Designing a nanobody against the carrier domain of tyrocidine synthase 3

The target is the carrier domain of tyrocidine synthase 3 from Brevibacillus parabrevis.

Target sequence: APRNEWEAKLAAIWESVLGVEPIGVHDHFFELGGHSLKAMHVISLLQRSFQVDVPLKVLFESPTIAGLAPLVAAAR

Starting nanobody, numbered sequentially along the chain: DVQLVESGGGLVQAGGSLGLSCAASGTISEVLYMGWYRQAPGKQREMVATSRRGYSPLYADSAKGRFTISRDNAKNTVYLQMNSLKPEDTAVYYCNYIIKDRGGDVNEYWGQGTQVTVSS

The two are predicted to dock like this:
């Protein structure tokens, strides 16, 4: 389960984009049905809604909520 | 279009209680996230409590045991019951929603903020 606000927000976004719930913070984006278009959608939502600029490659390199959340929080 | 309306703030003595509410209206298909945040003068905005359907609430350490988040899904409204208030709880409190609209767009929304002042 999400342990902080950024994990909770990322989980909400991922659940919406992937159409899957629940999502654990160690679940792998691409194993849950994610692909490049959905990854770009997530990045766009982060930039548009949260004003956080995360390169697409970061999601490929850190493909779990637990791995991504600190990077999103730090980029604010 | 979505609008958030906060209410319930005010002045209260230390040890007292206040209840905050925040109602969302507009073109809403699904509410993905509801949360309460606060910002004291000279400090960064911080999370107080969060709620997501199907999950237990998260609370900041400073709020645990004193504050309770709850929701009324039929009214798209989130509440924050604040008990045992302390002067350090003085801040502007903001509600925060993540909402999926009917077009499938997901956006974050913030309320205008409501002042809570706790006097010693």
């Amino acid at each position: 389960a999400p342990r902080n606000e950024w994990e909770a927000k990322l989980a909400a976004i991922w659940e919406s984009v992937l159409g899957v719930e629940p999502i654990g913070v160690h679940d792998h984006f691409f194993e849950l049905g994610g692909h490049s278009l959905k990854a770009m959608h997530v990045i766009s939502l982060l930039q548009r809604s949260f004003q956080v600029d995360v390169p697409l490659k970061v999601l490929f390199e850190s493909p779990t909520i637990a791995g991504l959340a600190p990077l999103v929080a730090a980029a604010r | 279009d979505v609008q958030l309306v906060e209410s319930g703030g005010g002045l209260v003595q230390a040890g007292g209680s206040l209840g905050l509410s925040c109602a969302a209206s507009g073109t809403i298909s699904e509410v993905l996230y509801m949360g309460w945040y606060r910002q004291a003068p000279g400090k960064q905005r911080e999370m107080v409590a969060t709620s997501r359907r199907g999950y237990s609430p998260l609370y900041a350490d400073s709020a645990k045991g004193r504050f309770t988040i709850s929701r009324d899904n039929a009214k798209n409204t989130v509440y924050l019951q604040m008990n045992s208030l302390k002067p350090e709880d003085t801040a502007v409190y903001y509600c925060n929603y993540i909402i999926k609209d009917r077009g499938g767009d997901v956006n974050e929304y913030w309320g205008q903020g409501t002042q809570v002042t706790v006097s010693s």

All structures and binding outcomes here are computational predictions, and none has been measured.

The nanobody's Tyr33, in CDR1, rests against target Ala8 and Lys9, so what does Y33W do? The modelled interaction gets much weaker, and no reliable pose emerges. Tryptophan may be too bulky to sit against this helix.

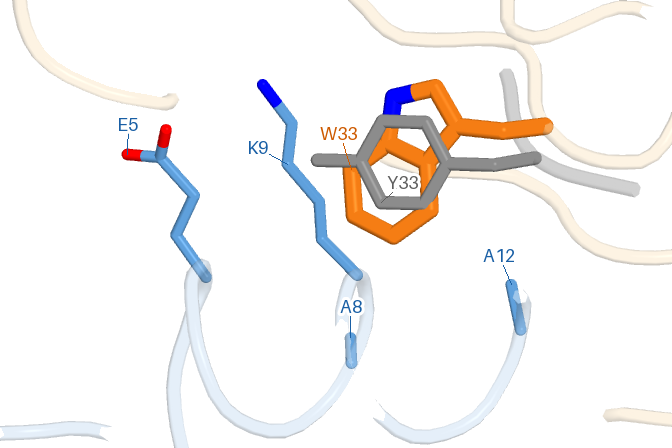
Y33W beside target Glu5, Ala8, Lys9 and Ala12, with the old side chain gray, the new one orange and target residues blue. Each close-up shows one of several predicted models, with close polar atoms joined by dashes; the description keeps to bonds found in a majority of the models.

What if Y33G removes the side chain touching target Ala8 and Lys9? This is predicted to diminish binding, and the pose is uncertain. Glycine probably leaves that patch uncovered.

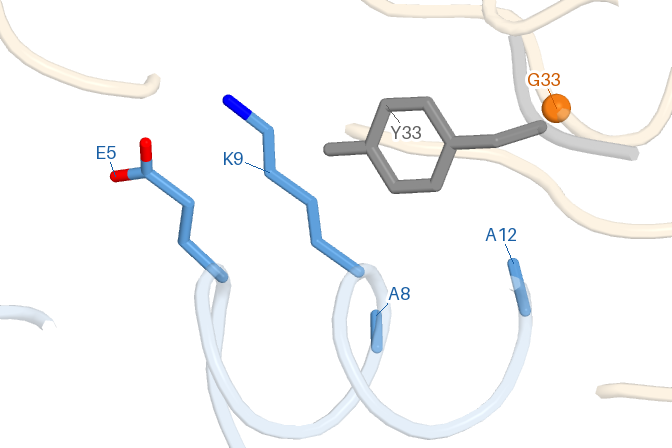
Y33G with target Glu5, Ala8, Lys9 and Ala12.

How about Y33G+R53D+N107D, which also replaces CDR2's Arg53, with no steady partner, and CDR3's Asn107, hydrogen-bonded to target Arg48? The modelled interaction is weaker than the starting design's. Without a dependable structure, the aspartates' role stays unclear.

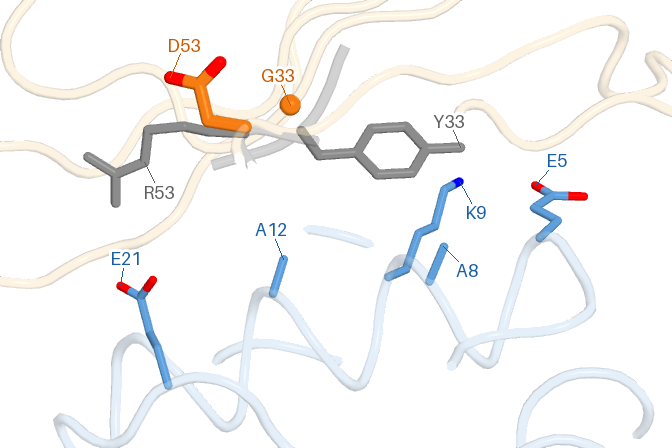
Y33G+R53D with target Ala8, Lys9 and Glu21.

Does R53Y alone matter, given that the arginine has no lasting hold on the target? Predicted binding stays about the same. Tyrosine finds no steady partner either, which probably explains why.

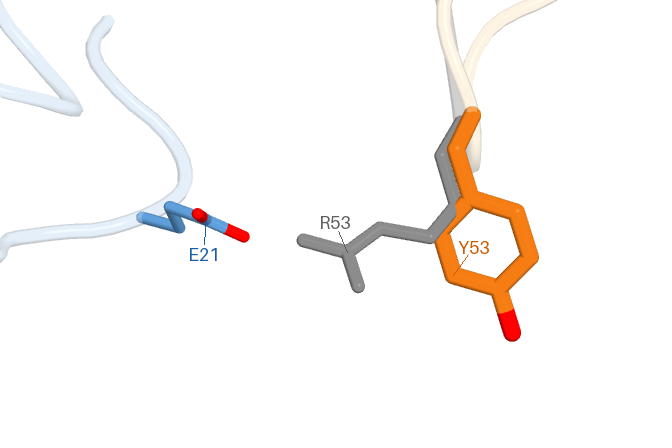
R53Y with target Glu21.

CDR2's Tyr55 touches target Pro2 and hydrogen-bonds to Glu15, while CDR3's Asn96 hydrogen-bonds to target Lys9. What follows from Y55W+N96Q? Predicted binding falls sharply, with no convincing pose. Either larger side chain could disrupt a hydrogen bond.

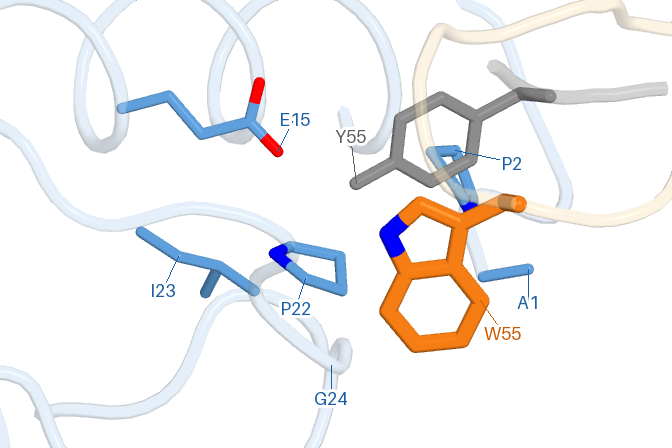
Y55W with target Pro2, Glu15, Pro22 and Ile23.

The nanobody's Arg52 lies along target Ala8, Ala11 and Ala12 and pairs with Glu15. Its Lys100 grazes target Ser16, and its Glu108 pairs with target Lys9 while touching Ser49 and Phe50. How does R52F+K100T+E108L fare? The modelled interaction gets far weaker, and the candidate cannot be placed reliably. Losing the salt bridges is a plausible cause, though no change is isolated.

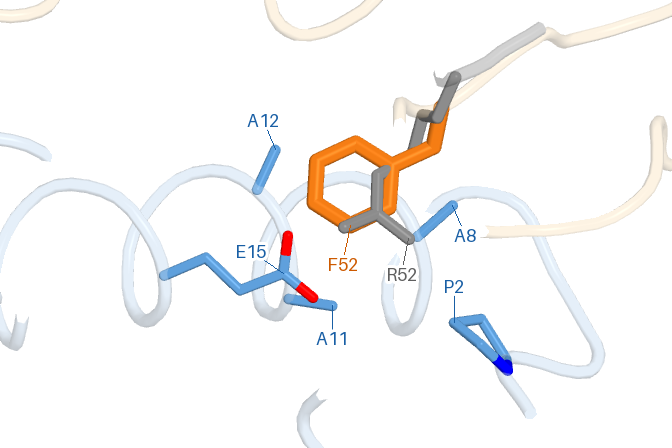
R52F laid onto the earlier design's pose, with target Ala8, Ala11, Ala12 and Glu15.

What happens when L58F puts a ring where CDR2's Leu58 meets target Pro2, Arg3 and Asn4? Predicted binding is essentially unchanged, so the starting design remains the current lead. Phenylalanine touches only target Arg3, and framework Met47 leaves target Glu5, suggesting some tolerance at this edge.

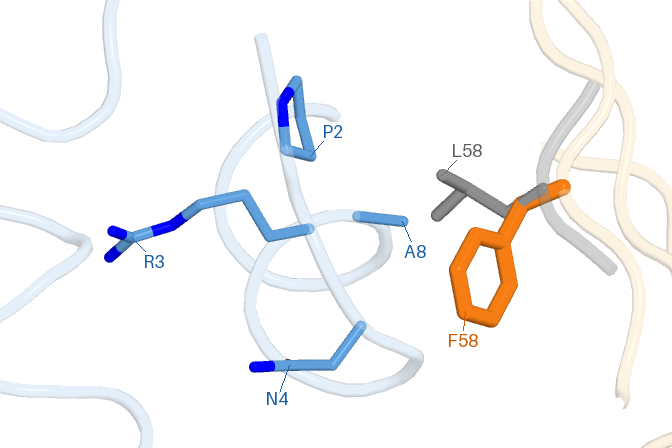
L58F with target Pro2, Arg3 and Asn4.

CDR1's Leu32 only brushes target Ala12 and Ser16, while CDR2's Arg52 and Tyr55 both engage target Glu15. What does L32Y+R52I+Y55R bring? The modelled interaction gets stronger, and this candidate becomes the current lead. Tyr32 lies against target Ala12, Glu15 and Ser16, and Ile52 against target Pro2 and Ala8. Arg55 takes over the salt bridge to target Glu15, touches Pro2 and Pro22, and hydrogen-bonds to the Ile23 backbone. Keeping the charge pair while filling out the packing probably helps, but the credit belongs to the set.

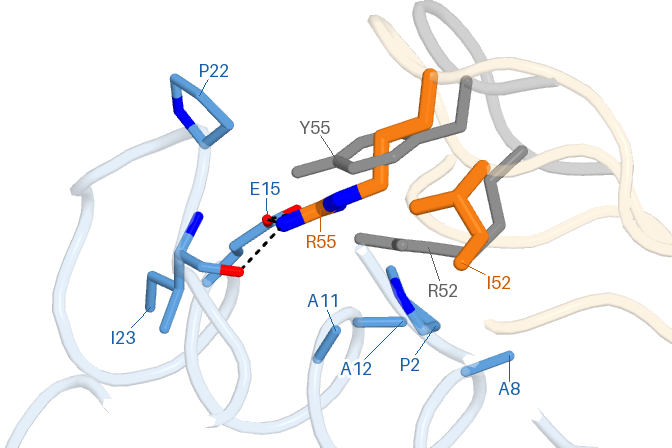
R52I+Y55R with target Pro2, Ala8, Glu15, Pro22 and Ile23.

With the nanobody's Tyr32 on target Ala12, Glu15 and Ser16, and CDR3's Ile98 against target Phe50, what comes of Y32W+I98W? It is predicted to diminish binding greatly, leaving no trustworthy pose. One or both tryptophans may crowd the target's helices.

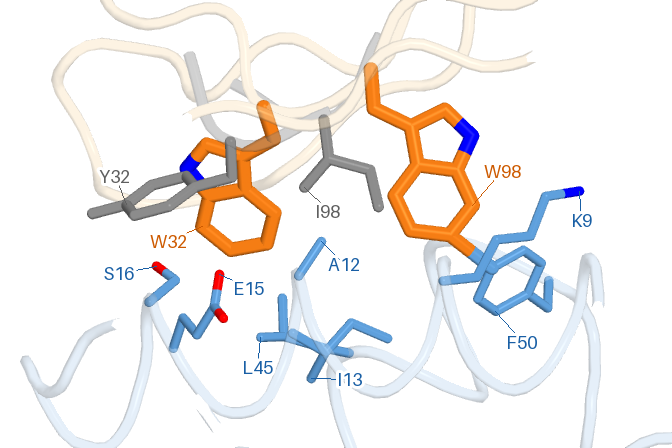
Y32W+I98W with target Ala12, Glu15, Ser16 and Phe50.

Suppose Y32R+R55Q replaces that same tyrosine and the arginine paired with target Glu15: where does that leave us? The modelled interaction gets weaker. Arg32 forms salt bridges with target Glu15 and Glu21, while Gln55 hydrogen-bonds to target Glu15 but misses the Ile23 backbone. The new charge pairs apparently cannot repay the lost ring packing and backbone bond.

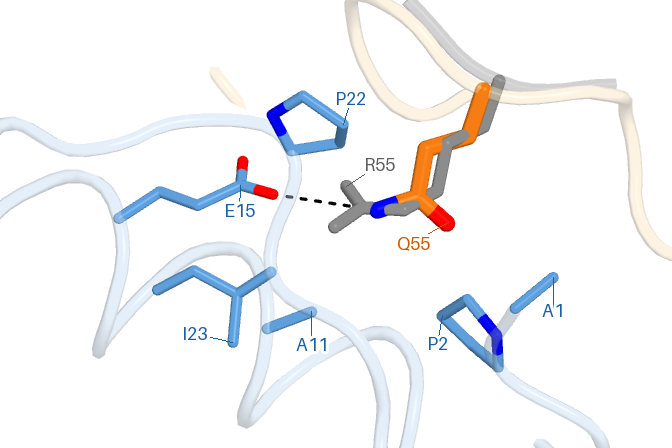
R55Q with target Pro2, Glu15, Pro22 and Ile23.

CDR3's Lys100 scarcely reaches target Ser16, so what should we expect of K100L? Predicted binding drops steeply, and the pose is unresolved. The lysine's faint contact does not explain this.

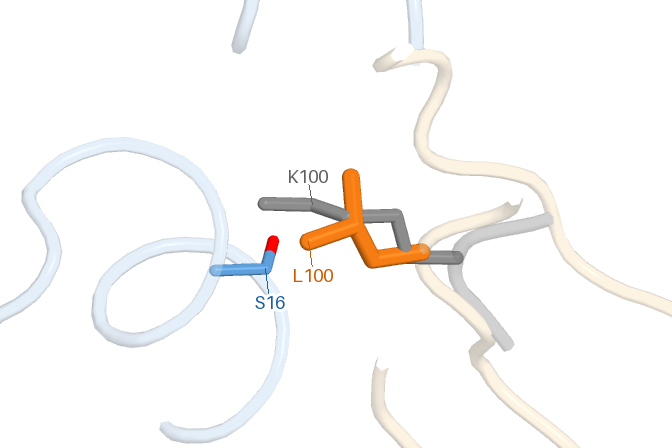
K100L with target Ser16.

The nanobody's Tyr33 now covers target Ala8, Lys9 and Ala12, and its Ile98 meets target Phe50. What if Y33L+I98V shrinks both? The pair is predicted to boost binding and joins the current lead. Leu33 keeps target Ala8 and Lys9, and Val98 keeps target Phe50. Along CDR3, Asp105 gains a salt bridge to target Arg48 and Val106 reaches target Phe50, although Asn96 loses its bond to target Lys9. Together, the smaller hydrophobic side chains may let the loop settle better.

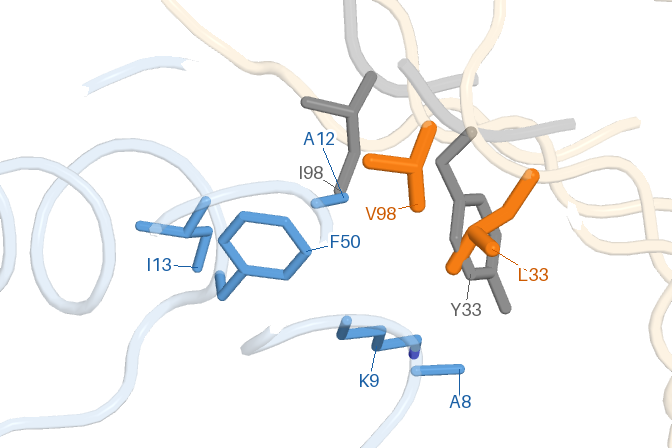
Y33L+I98V with target Ala8, Lys9, Ala12 and Phe50.

How does the patch at target Ala8 and Lys9 respond when L33K swaps the leucine covering it for lysine? The modelled interaction becomes much weaker, with no credible pose. A positive charge beside target Lys9 is probably repelled.

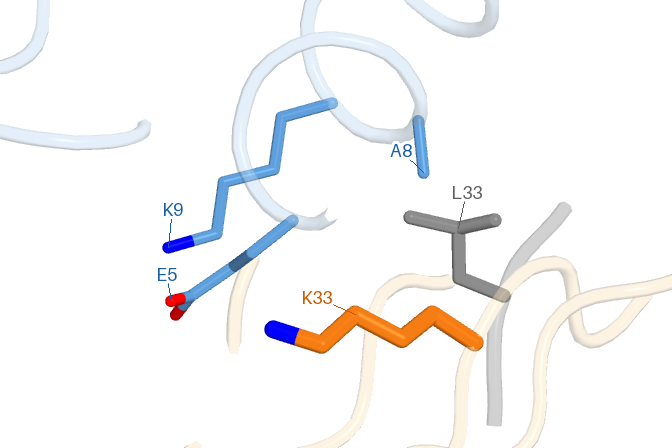
L33K with target Glu5, Ala8 and Lys9.

And K100L on the current lead, whose Lys100 still only skims target Ser16? This time the modelled interaction gets stronger, and the change is kept. Leu100 reaches target Ala12, while the nanobody's Tyr32 gains contact with target Ala11 and a hydrogen bond to Glu15. The two K100L candidates differ only by Y33L+I98V, so that pair may position CDR3 to use the leucine.

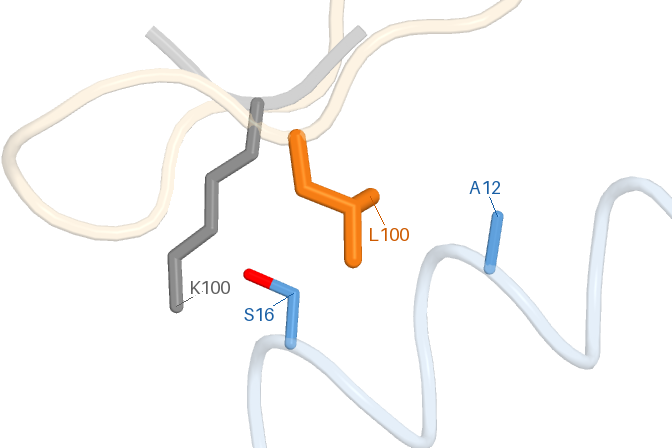
K100L with target Ala12 and Ser16.

The nanobody's Leu58 leans on target Arg3 and Asn4, and its Asp105 pairs with target Arg48. What is the effect of L58D+D105S? Predicted binding is greatly diminished. Both new residues hardly reach the target, the salt bridge disappears, and framework Tyr37 and Met47 lose contacts with target Glu5. Either change could be responsible.

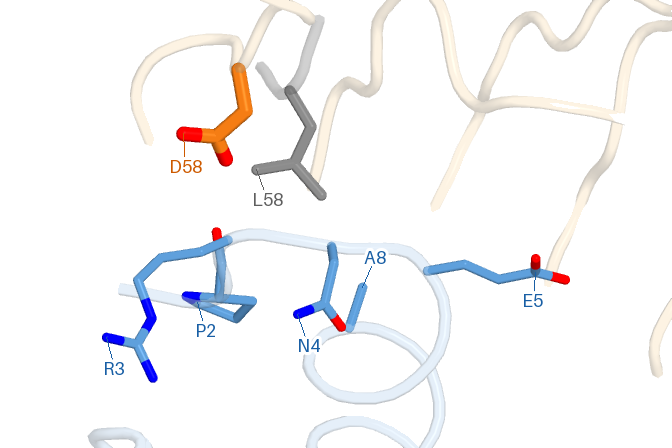
L58D with target Pro2, Arg3, Asn4 and Glu5.

CDR3's Glu108 forms a salt bridge with target Lys9 and touches Phe50, so how does E108R play out? The modelled interaction gets far weaker, and its geometry is uncertain. Reversing the charge likely turns attraction into repulsion.

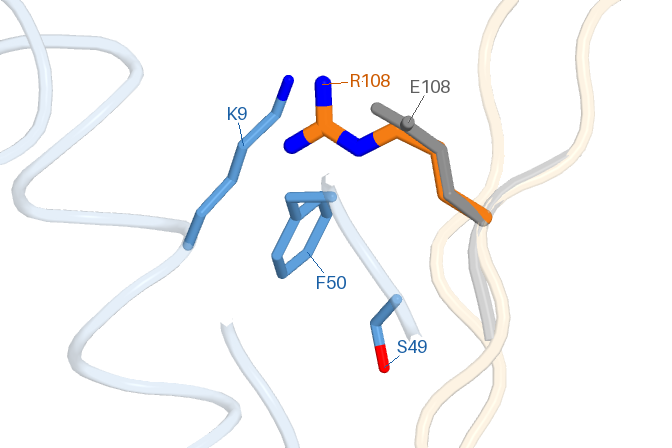
E108R laid onto the earlier design's pose, with target Lys9, Ser49 and Phe50.

What about Y32I, where CDR1's tyrosine spans target Ala11, Ala12 and Glu15 and hydrogen-bonds to the last? A large loss of binding is predicted. Isoleucine retains only target Ala12, which the nanobody's Leu100 and Val106 both leave. The ring's reach and its hydroxyl seem to matter.

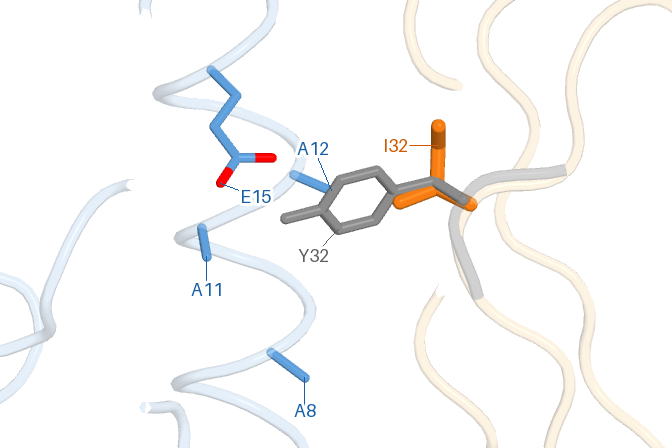
Y32I with target Ala11, Ala12 and Glu15.

What if E108W sets an aromatic ring where the glutamate meets target Lys9 and Phe50? This is predicted to diminish binding severely, with no reliable pose. As with arginine, the salt bridge is forfeited, and bulk may add to the cost.

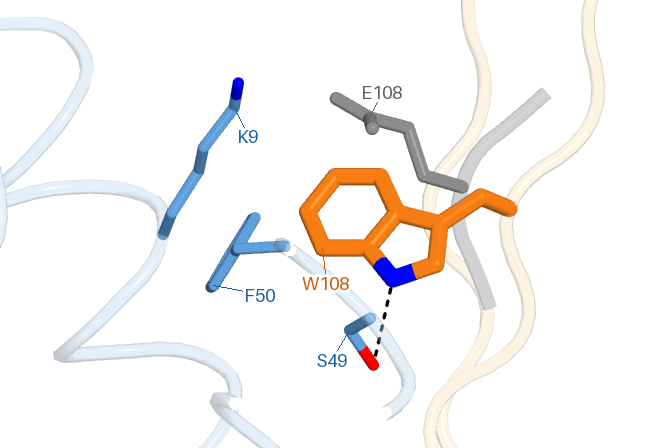
E108W with target Lys9, Ser49 and Phe50.

The nanobody's Ile52 touches target Pro2, and its Val98 touches target Phe50. How does I52L+V98L compare? The modelled interaction gets weaker. Leu52 shifts to target Ala12 and Leu98 adds target Lys9, but the nanobody's Tyr32 loses its bond to target Glu15 and its Leu100 leaves target Ala12. The leucines may displace well-seated neighbours.

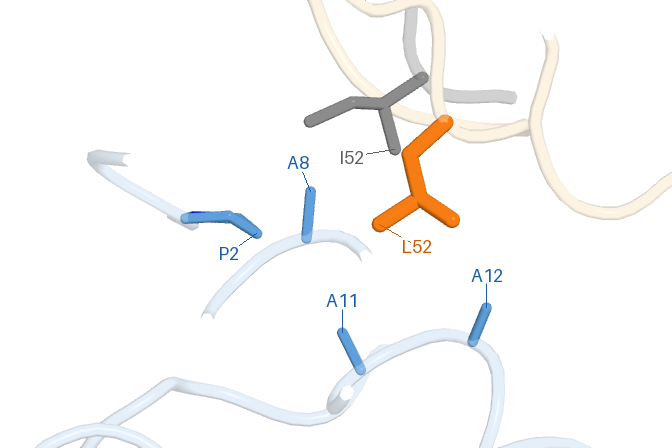
I52L with target Pro2, Ala8, Ala11 and Ala12.

The best design overall carries L32Y+Y33L+R52I+Y55R+I98V+K100L. Its modelled interaction is far stronger than the starting design's, and its interface is confidently predicted.

Final sequence: DVQLVESGGGLVQAGGSLGLSCAASGTISEVYLMGWYRQAPGKQREMVATSIRGRSPLYADSAKGRFTISRDNAKNTVYLQMNSLKPEDTAVYYCNYVILDRGGDVNEYWGQGTQVTVSS

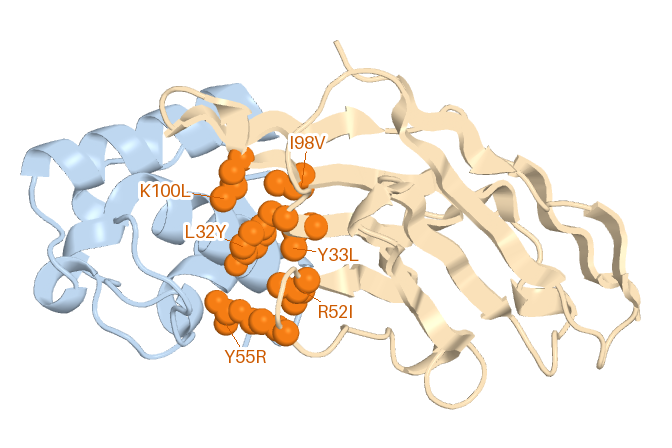
The whole final complex, with the target pale blue, the nanobody pale orange and side chains that differ from the start as orange spheres.

What, then, does this target want? The predictions favor complementary charges: nanobody Arg55 at target Glu15, Glu108 at target Lys9, and Asp105 at target Arg48. Along the target helix bearing Ala8, Ala11 and Ala12, they favor tyrosine at nanobody position 32 and leucine at 33, with leucine at 100 helping only once Leu33 and Val98 are present. Compact hydrophobic residues complete the surface, with nanobody Ile52 and Leu58 on the target's N-terminal loop and nanobody Val98 and Val106 on target Phe50, while framework Tyr37 and Met47 hold target Glu5.

The predictions argue against tryptophan, glycine or lysine at nanobody position 33, against giving up Tyr32 or Glu108, and against adding tryptophans at the interface, since every candidate that does so fares much worse. They also favor judging each change in context, because the same substitution can hurt one design and help another.